Scientist: Which surface of the target, the potassium uptake protein TrkA from Sedimentibacter, does this nanobody cover?

Colleague: A helix bearing acidic side chains, the strand beside it, and parts of the neighbouring strand, helix and loops. All structures and outcomes here are computed predictions, unconfirmed by experiment.

Scientist: The target sequence is: MKILLVGGHTKLSYLAKLLKSSGHDVTIVNADKQLCEMLSDSHEVFAICGDGTKSSVLESANAAKMDAVIALTGNDASNLIICEISKKQFNIKTTLSIVNNPQNINMFKELGVDKCISAIQIFADFIEQM

The starting binder is: EVQLVESGGGLVQPGGSLRLSCAASGFASISSAPIHWVRRAPGKGEELVARINAYYGTTYYADSVKGRFTISADISKNTAYLQMNSLRVEDTAVYYCARAIITVDGGRPTDTPHHWGQGTLVTVSS

Co-folded model of the target and the binder:
Amino acid sequence: MKILLVGGHTKLSYLAKLLKSSGHDVTIVNADKQLCEMLSDSHEVFAICGDGTKSSVLESANAAKMDAVIALTGNDASNLIICEISKKQFNIKTTLSIVNNPQNINMFKELGVDKCISAIQIFADFIEQM
Amino acid sequence: EVQLVESGGGLVQPGGSLRLSCAASGFASISSAPIHWVRRAPGKGEELVARINAYYGTTYYADSVKGRFTISADISKNTAYLQMNSLRVEDTAVYYCARAIITVDGGRPTDTPHHWGQGTLVTVSS
Repeated sequence: MKILLVGGHTKLSYLAKLLKSSGHDVTIVNADKQLCEMLSDSHEVFAICGDGTKSSVLESANAAKMDAVIALTGNDASNLIICEISKKQFNIKTTLSIVNNPQNINMFKELGVDKCISAIQIFADFIEQM
Repeated sequence: EVQLVESGGGLVQPGGSLRLSCAASGFASISSAPIHWVRRAPGKGEELVARINAYYGTTYYADSVKGRFTISADISKNTAYLQMNSLRVEDTAVYYCARAIITVDGGRPTDTPHHWGQGTLVTVSS
């Protein structure tokens, strides 16, 4: 699959490596220039340095040719924008996102994000099941 | 660590040909970033000679070399090439290979070189 990763921090390299090892083509969009350089230098991933909430940046990353997008920023509003532009403007079939505030999970689903994950909610659910 | 190693420079007569190579080592892929050839003639500034961007599938050539120079890449060897034909005395320069990152700010993509090779000397002299 062709997978677009938008945003994220130092742990983005682990996700990119896992996806590459599974045979996927990975492109990253990240506003952090040093991270873009590191990932471009250390993996066979293409990196676009820019703000992923801007459609021009996603277009430069060939978003229209991507099978999936994963929104990984620390800002839930930005993640929703990324997913919305990806689905509506670029016709990406599959949108995934982290959800930083678990109270936003239902809003992500209602706004058409195909899969969303809140680590905080997962841990809370695990504790409750003990 | 990323290293770019140029080779293929030398002395050639006007009208001759040379092929420069830019071999990438480490994990860096020639196909995952734009590759530039830049030259610096004695007493002159830098000139972007050619660029290949396998991601966009595009090439660029300076007007001074159009029709004479061809940039290409061999992904299996992780190497970019500059084929230089019909060489002229004014092509005498140190030729550098660079690997760039694409930055998009205000809607236009731009290339920012961040790794450079050591350079290879091309001398065109009768």

Numbering runs sequentially along each chain, not by an antibody scheme. In the binder's CDR1, Ala28 makes a backbone hydrogen bond with target Asp41. Does alanine 28 to serine tighten or loosen binding?

Colleague: Neither; predicted binding is about the same, so alanine stays. Serine rests against Asp41 and keeps the bond, which needs no particular side chain.

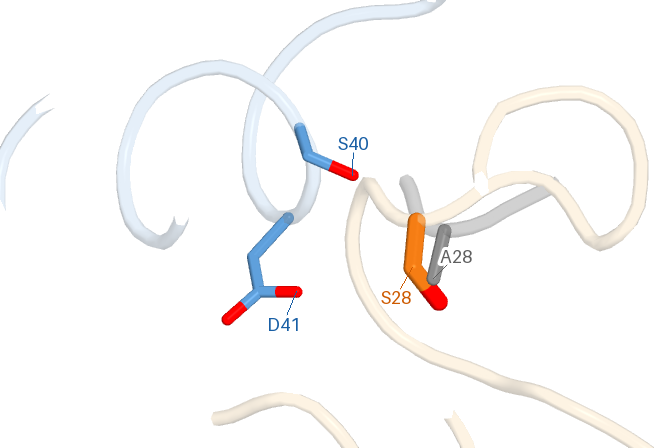
Alanine 28 to serine near target Ser40 and Asp41, with the old side chain gray, the new one orange and target residues blue. In every panel, a dashed line is a polar contact in that particular model; the discussion ignores those that don't recur across predictions.

Scientist: In CDR3, Ile101 sits against target Cys36, Glu37 and Ala47. Does isoleucine 101 to tyrosine damage binding?

Colleague: It does; predicted binding suffers badly. The binder can no longer be placed reliably. Perhaps the ring is too bulky for this spot between helix and strand.

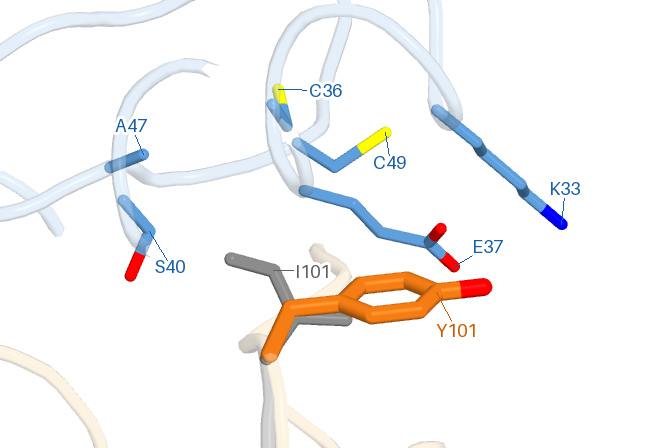
Isoleucine 101 to tyrosine, with target Cys36, Glu37 and Ala47.

Scientist: His114 in CDR3 touches target Glu37. After histidine 114 to tyrosine, how well does it bind?

Colleague: Better, by prediction, making this the best design so far. Tyr114 keeps the Glu37 contact and hydrogen-bonds to target Asp41, so its longer reach probably suits the acidic helix. Elsewhere, binder Asn53 meets target Phe46, and binder Tyr55 bonds to target Asp25.

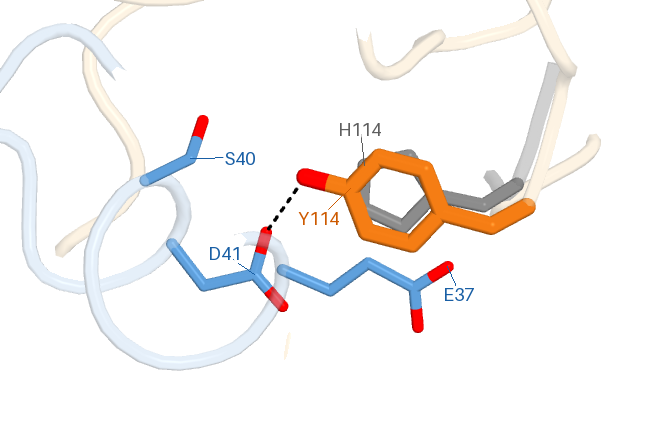
Histidine 114 to tyrosine, with target Glu37, Ser40 and Asp41.

Scientist: In this design, binder Ala28 both touches target Asp41 and bonds to its backbone. Does alanine 28 to serine make a better binder now?

Colleague: No, the prediction is about the same, and alanine stays. Serine makes the same contacts, its hydroxyl apparently adding nothing.

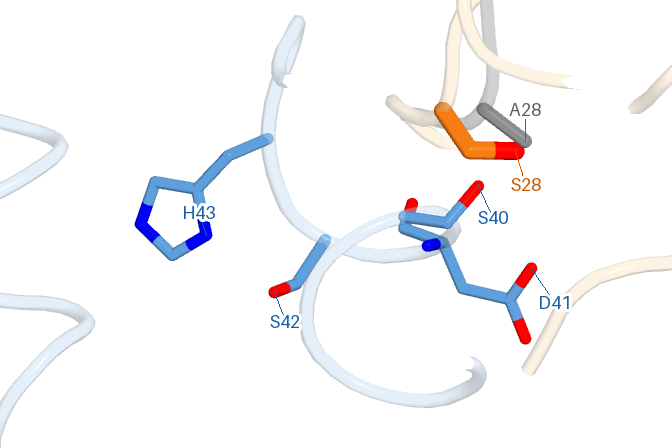
Alanine 28 to serine, with target Ser40 through His43.

Scientist: Ser29 in CDR1 has no consistent target contact. Tell me if serine 29 to leucine compromises binding.

Colleague: Yes, predicted binding is weaker. Leucine finds no lasting partner either. Despite some new CDR1 contacts, binder Ala28 and Tyr55 lose their bonds to target Asp41 and Asp25, suggesting an indirect cost.

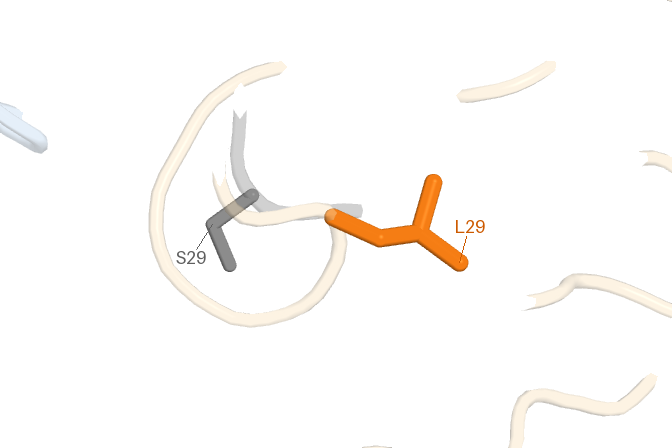
Serine 29 to leucine, with the old binder laid onto the new pose and no target residue near enough to draw.

Scientist: Val104 in CDR3 pairs its backbone with target Cys49 and touches Val57. Is the valine 104 to leucine variant tighter or looser?

Colleague: Looser, as modelled. Leucine keeps both interactions and also reaches target Ser60, so the contacts don't explain the loss.

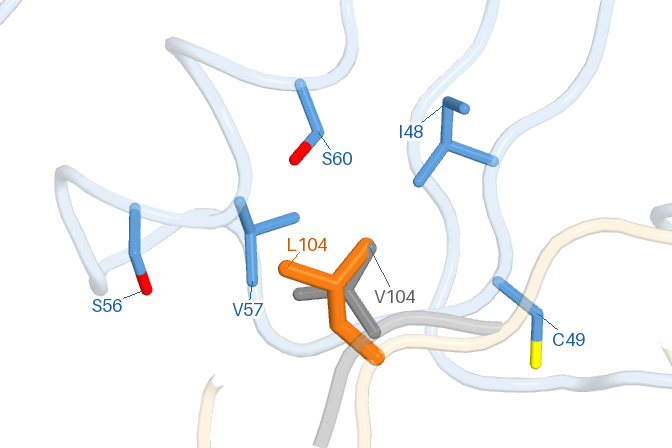
Valine 104 to leucine, with target Cys49, Val57 and Ser60.

Scientist: Ser32 in CDR1 hydrogen-bonds with target Ser40. Tyr56 in CDR2 touches target Phe46 and Asn62 and bonds to the Ser60 backbone. Do serine 32 to threonine and tyrosine 56 to arginine together damage binding?

Colleague: They don't; predicted binding holds steady, and neither is kept. Threonine adds contacts with target Glu44 and Val45, but arginine retains only the Ser60 bond, and binder Tyr55 leaves target Asp25. Gains and losses may cancel.

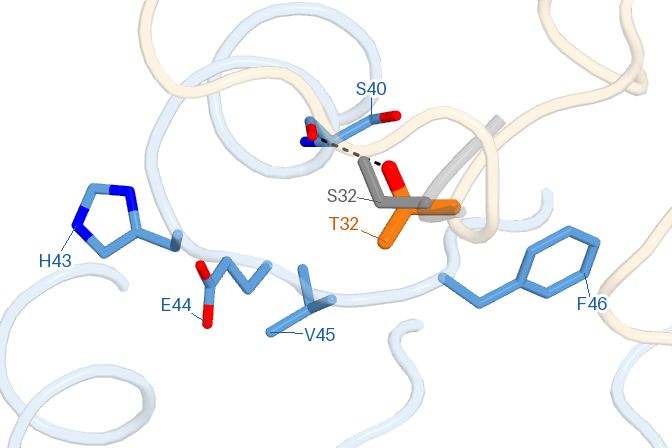
Serine 32 to threonine, with target Ser40, Glu44 and Val45.

Scientist: Back to binder Ser29, with no steady partner. How does the serine 29 to asparagine variant bind?

Colleague: About as well as before, by prediction, so serine stays. Asparagine only grazes target Glu44, probably too lightly to matter.

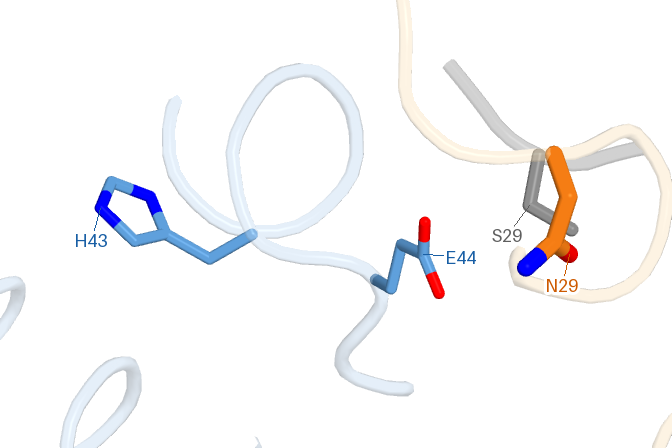
Serine 29 to asparagine, with target His43 and Glu44.

Scientist: Tyr55 in CDR2 bonds to target Asp25 and Thr27 and touches Phe46, while binder Ile101 lies against target Lys33, Cys36 and Glu37. Do tyrosine 55 to methionine and isoleucine 101 to tryptophan make a better binder?

Colleague: No, a far worse one is predicted, with no dependable arrangement of the complex. Bulk at 101 is suspect, given the tyrosine result there, but losing the Tyr55 hydroxyl could also matter.

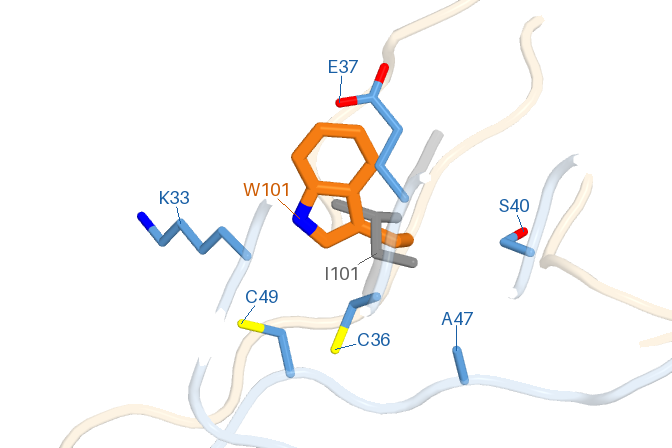
Isoleucine 101 to tryptophan, with target Lys33, Cys36 and Glu37.

Scientist: In CDR1, Phe27 rests on target Ser42, and binder Ala33 brushes target Ser40 and Phe46. Tell me if phenylalanine 27 to serine with alanine 33 to lysine compromises binding.

Colleague: Yes, severely, in the prediction. The new lysine bonds to target Ser40 and forms a salt bridge with Asp41, but binder Ser27 hardly reaches the surface, and binder Tyr55 shifts from target Asp25 toward Ala61 and Asn62. Either mutation could be responsible.

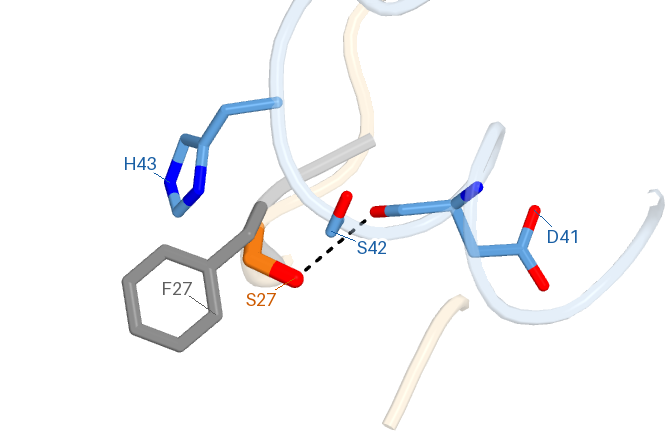
Phenylalanine 27 to serine, with target Asp41, Ser42 and His43.

Scientist: Binder Phe27 touches target Ser42, and binder Tyr114 spans target Glu37 and Asp41. With phenylalanine 27 to tyrosine and tyrosine 114 to asparagine, is binding tighter or looser?

Colleague: Much looser, as computed. Tyr27 keeps its contact, but Asn114 reaches only Glu37, and binder Ser32 loses its bonds to target Ser40. The shorter side chain at 114 is a plausible cause, though it isn't isolated.

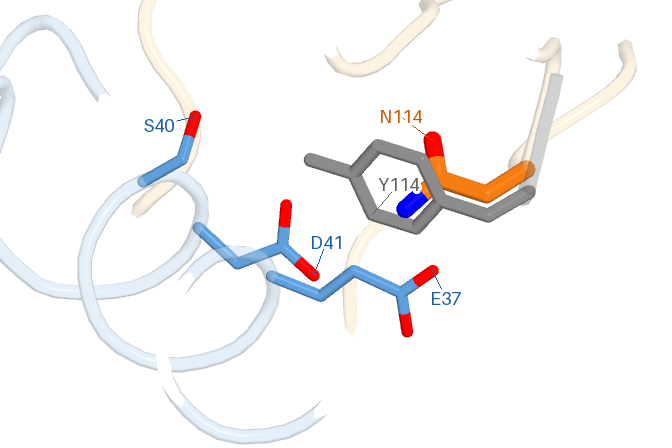
Tyrosine 114 to asparagine, with target Glu37, Ser40 and Asp41.

Scientist: Binder Tyr55 bonds to target Asp25 and Thr27, and binder Tyr114 to target Asp41. Assess whether tyrosine 55 to histidine with tyrosine 114 to leucine damages binding.

Colleague: It does; expected binding falls sharply. His55 touches only target Phe46, and Leu114 only target Glu37. Hydrogen bonds vanish at both sites, and either loss may contribute.

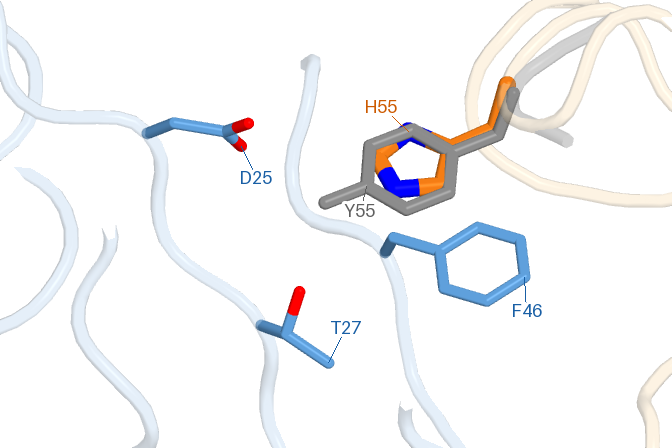
Tyrosine 55 to histidine, with target Asp25, Thr27 and Phe46.

Scientist: Binder Ser32 bonds with target Ser40, and binder Tyr56 meets target Phe46, Ser60 and Asn62. After serine 32 to threonine and tyrosine 56 to glutamine, how well does it bind?

Colleague: Better, by prediction, and both join Tyr114 in the best design so far. Threonine again adds target Glu44 and Val45, while glutamine keeps Phe46 and the Ser60 bond. The arginine variant differs only at 56, so glutamine is the better fit of the two, perhaps because it preserves the Phe46 contact and lets binder Tyr55 stay on target Asp25. Threonine's own share is unknown.

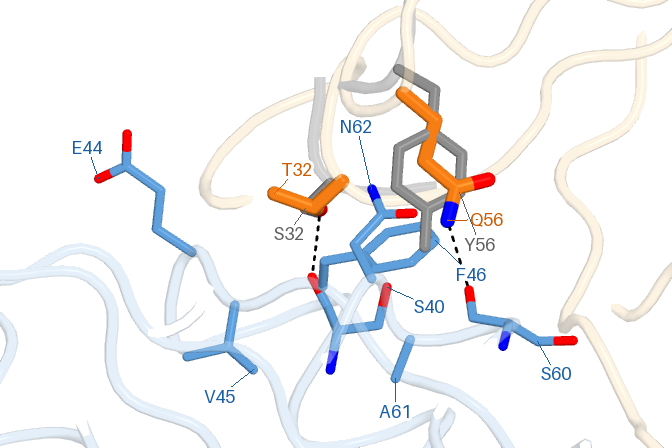
Serine 32 to threonine and tyrosine 56 to glutamine, with target Ser40, Glu44, Val45, Phe46 and Ser60.

Scientist: Binder Ala28 bonds to the target's Asp41 backbone and touches Glu44; binder Tyr114 still spans target Glu37 and Asp41. Do alanine 28 to glutamine and tyrosine 114 to histidine improve the binder?

Colleague: No, it is predicted to be far worse. Gln28 merely skims Asp41, and His114 touches only Glu37. Losing the bond to Asp41 at both positions probably explains it.

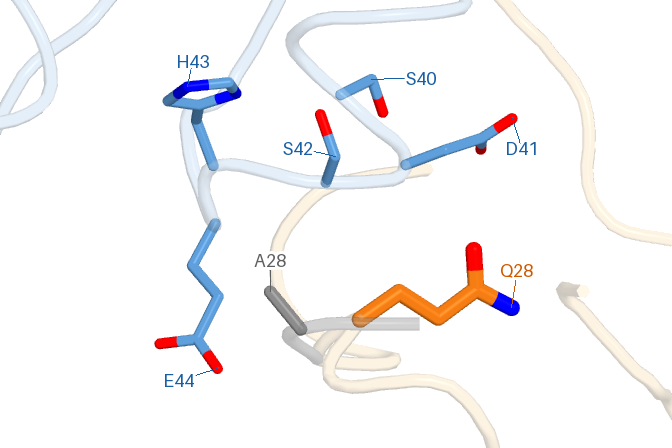
Alanine 28 to glutamine, with target Ser40 through Glu44.

Scientist: Ile102 in CDR3 lies on target Phe46 and Ile48 and pairs its backbone with Cys49. Tell me if isoleucine 102 to tyrosine compromises binding.

Colleague: Yes, modelled binding weakens. Tyrosine keeps those contacts, but binder Gln56 loses target Phe46 and binder Tyr55 moves off target Asp25. The larger ring may displace CDR2.

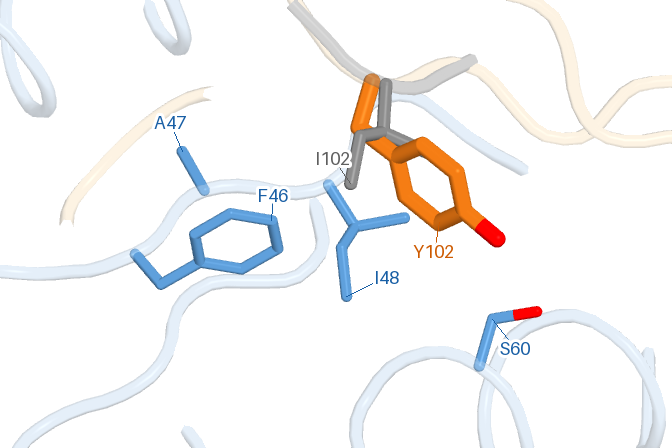
Isoleucine 102 to tyrosine, with target Phe46 and Ile48.

Scientist: Binder Thr32 engages target Ser40, Glu44 and Val45, and binder Tyr114 bonds to target Asp41. Do threonine 32 to alanine and tyrosine 114 to phenylalanine tighten or loosen binding?

Colleague: They are predicted to loosen it greatly. Ala32 keeps only its backbone bond to Ser40. Phe114 still covers target Glu37 and Asp41 but cannot hydrogen-bond to them. Each mutation removes a hydroxyl, so one or both groups likely matter.

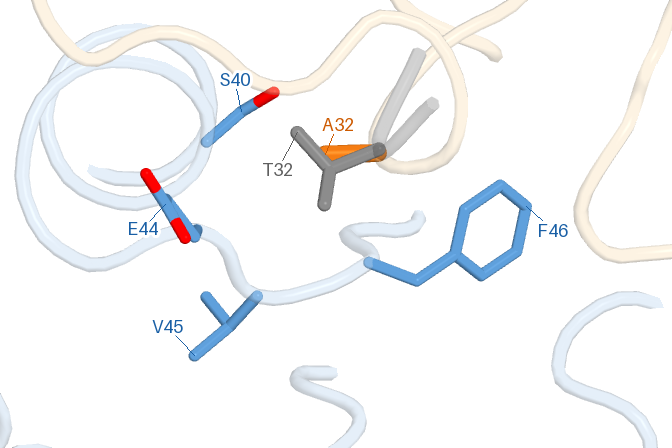
Threonine 32 to alanine, with target Ser40, Glu44 and Val45.

Scientist: Thr103 in CDR3 lightly contacts target Lys33 and Cys49, while binder Tyr114 covers target Glu37 and Asp41. Does threonine 103 to methionine with tyrosine 114 to lysine damage binding?

Colleague: It does; predicted binding suffers heavily. Methionine settles against both of threonine's neighbours. Lys114 forms a salt bridge with Glu37, but gives up Asp41 and brings its positive charge near target Lys33, which may outweigh the gains. Neither mutation is isolated here.

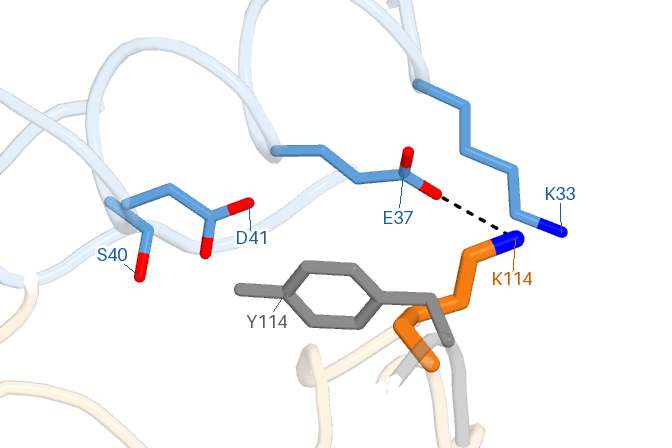
Tyrosine 114 to lysine, with target Lys33, Glu37 and Asp41.

Scientist: Binder Phe27 now rests against target Asp41. After phenylalanine 27 to leucine, how well does it bind?

Colleague: Better than before, as computed, so leucine is kept. It holds the same contact, and binder Thr32 gains another hydrogen bond to target Ser40. The smaller hydrophobic side chain may let CDR1 settle more closely.

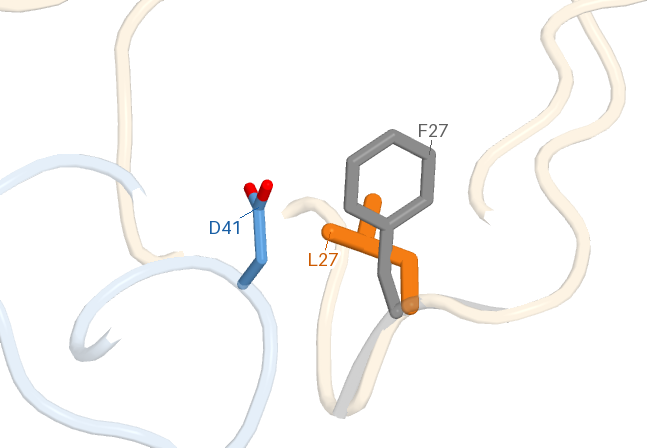
Phenylalanine 27 to leucine, with target Asp41.

Scientist: Which design is best overall?

Colleague: The one carrying Leu27, Thr32, Gln56 and Tyr114. It is predicted to bind far better than the start, with a confidently modelled interface. Its sequence is: EVQLVESGGGLVQPGGSLRLSCAASGLASISTAPIHWVRRAPGKGEELVARINAYQGTTYYADSVKGRFTISADISKNTAYLQMNSLRVEDTAVYYCARAIITVDGGRPTDTPYHWGQGTLVTVSS

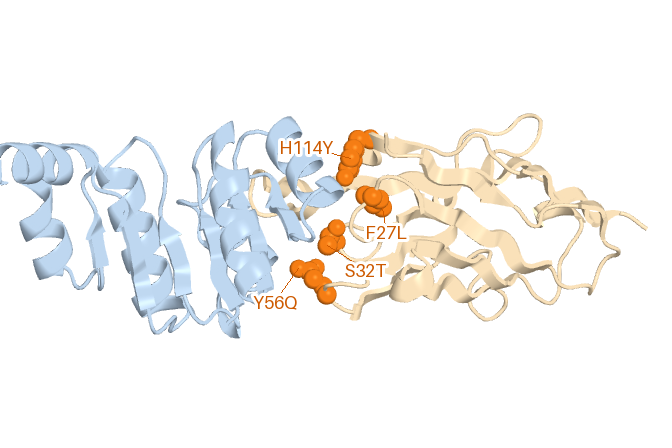
The final complex, with the target pale blue, the binder pale orange and side chains that differ from the start as orange spheres.

Scientist: So what does this target want from a binder?

Colleague: The predictions favor hydrogen bonds around target Ser40 and Asp41, supplied by the binder's Ala28 backbone, Thr32, Arg99, Tyr114 and His115. Arg99 also forms a salt bridge, though no variant tests it. Tyrosine suits 114, apparently by combining reach with a hydroxyl. Every variant replacing it fares far worse, although each carries a second mutation.

Along the target strand, they favor CDR3 backbone pairing with target Cys49 and branched aliphatic side chains: isoleucine at binder positions 101 and 102, and valine at 104. In CDR2, they favor Tyr55 bonding to target Asp25 and Thr27, with glutamine rather than arginine beside it. In CDR1, leucine is preferred to phenylalanine at 27.

They argue against large aromatic rings at 101 or 102, and against leucine at 29 or 104. A new salt bridge is no guarantee either, since both variants that gain one lose existing hydrogen bonds and are predicted to bind much more weakly.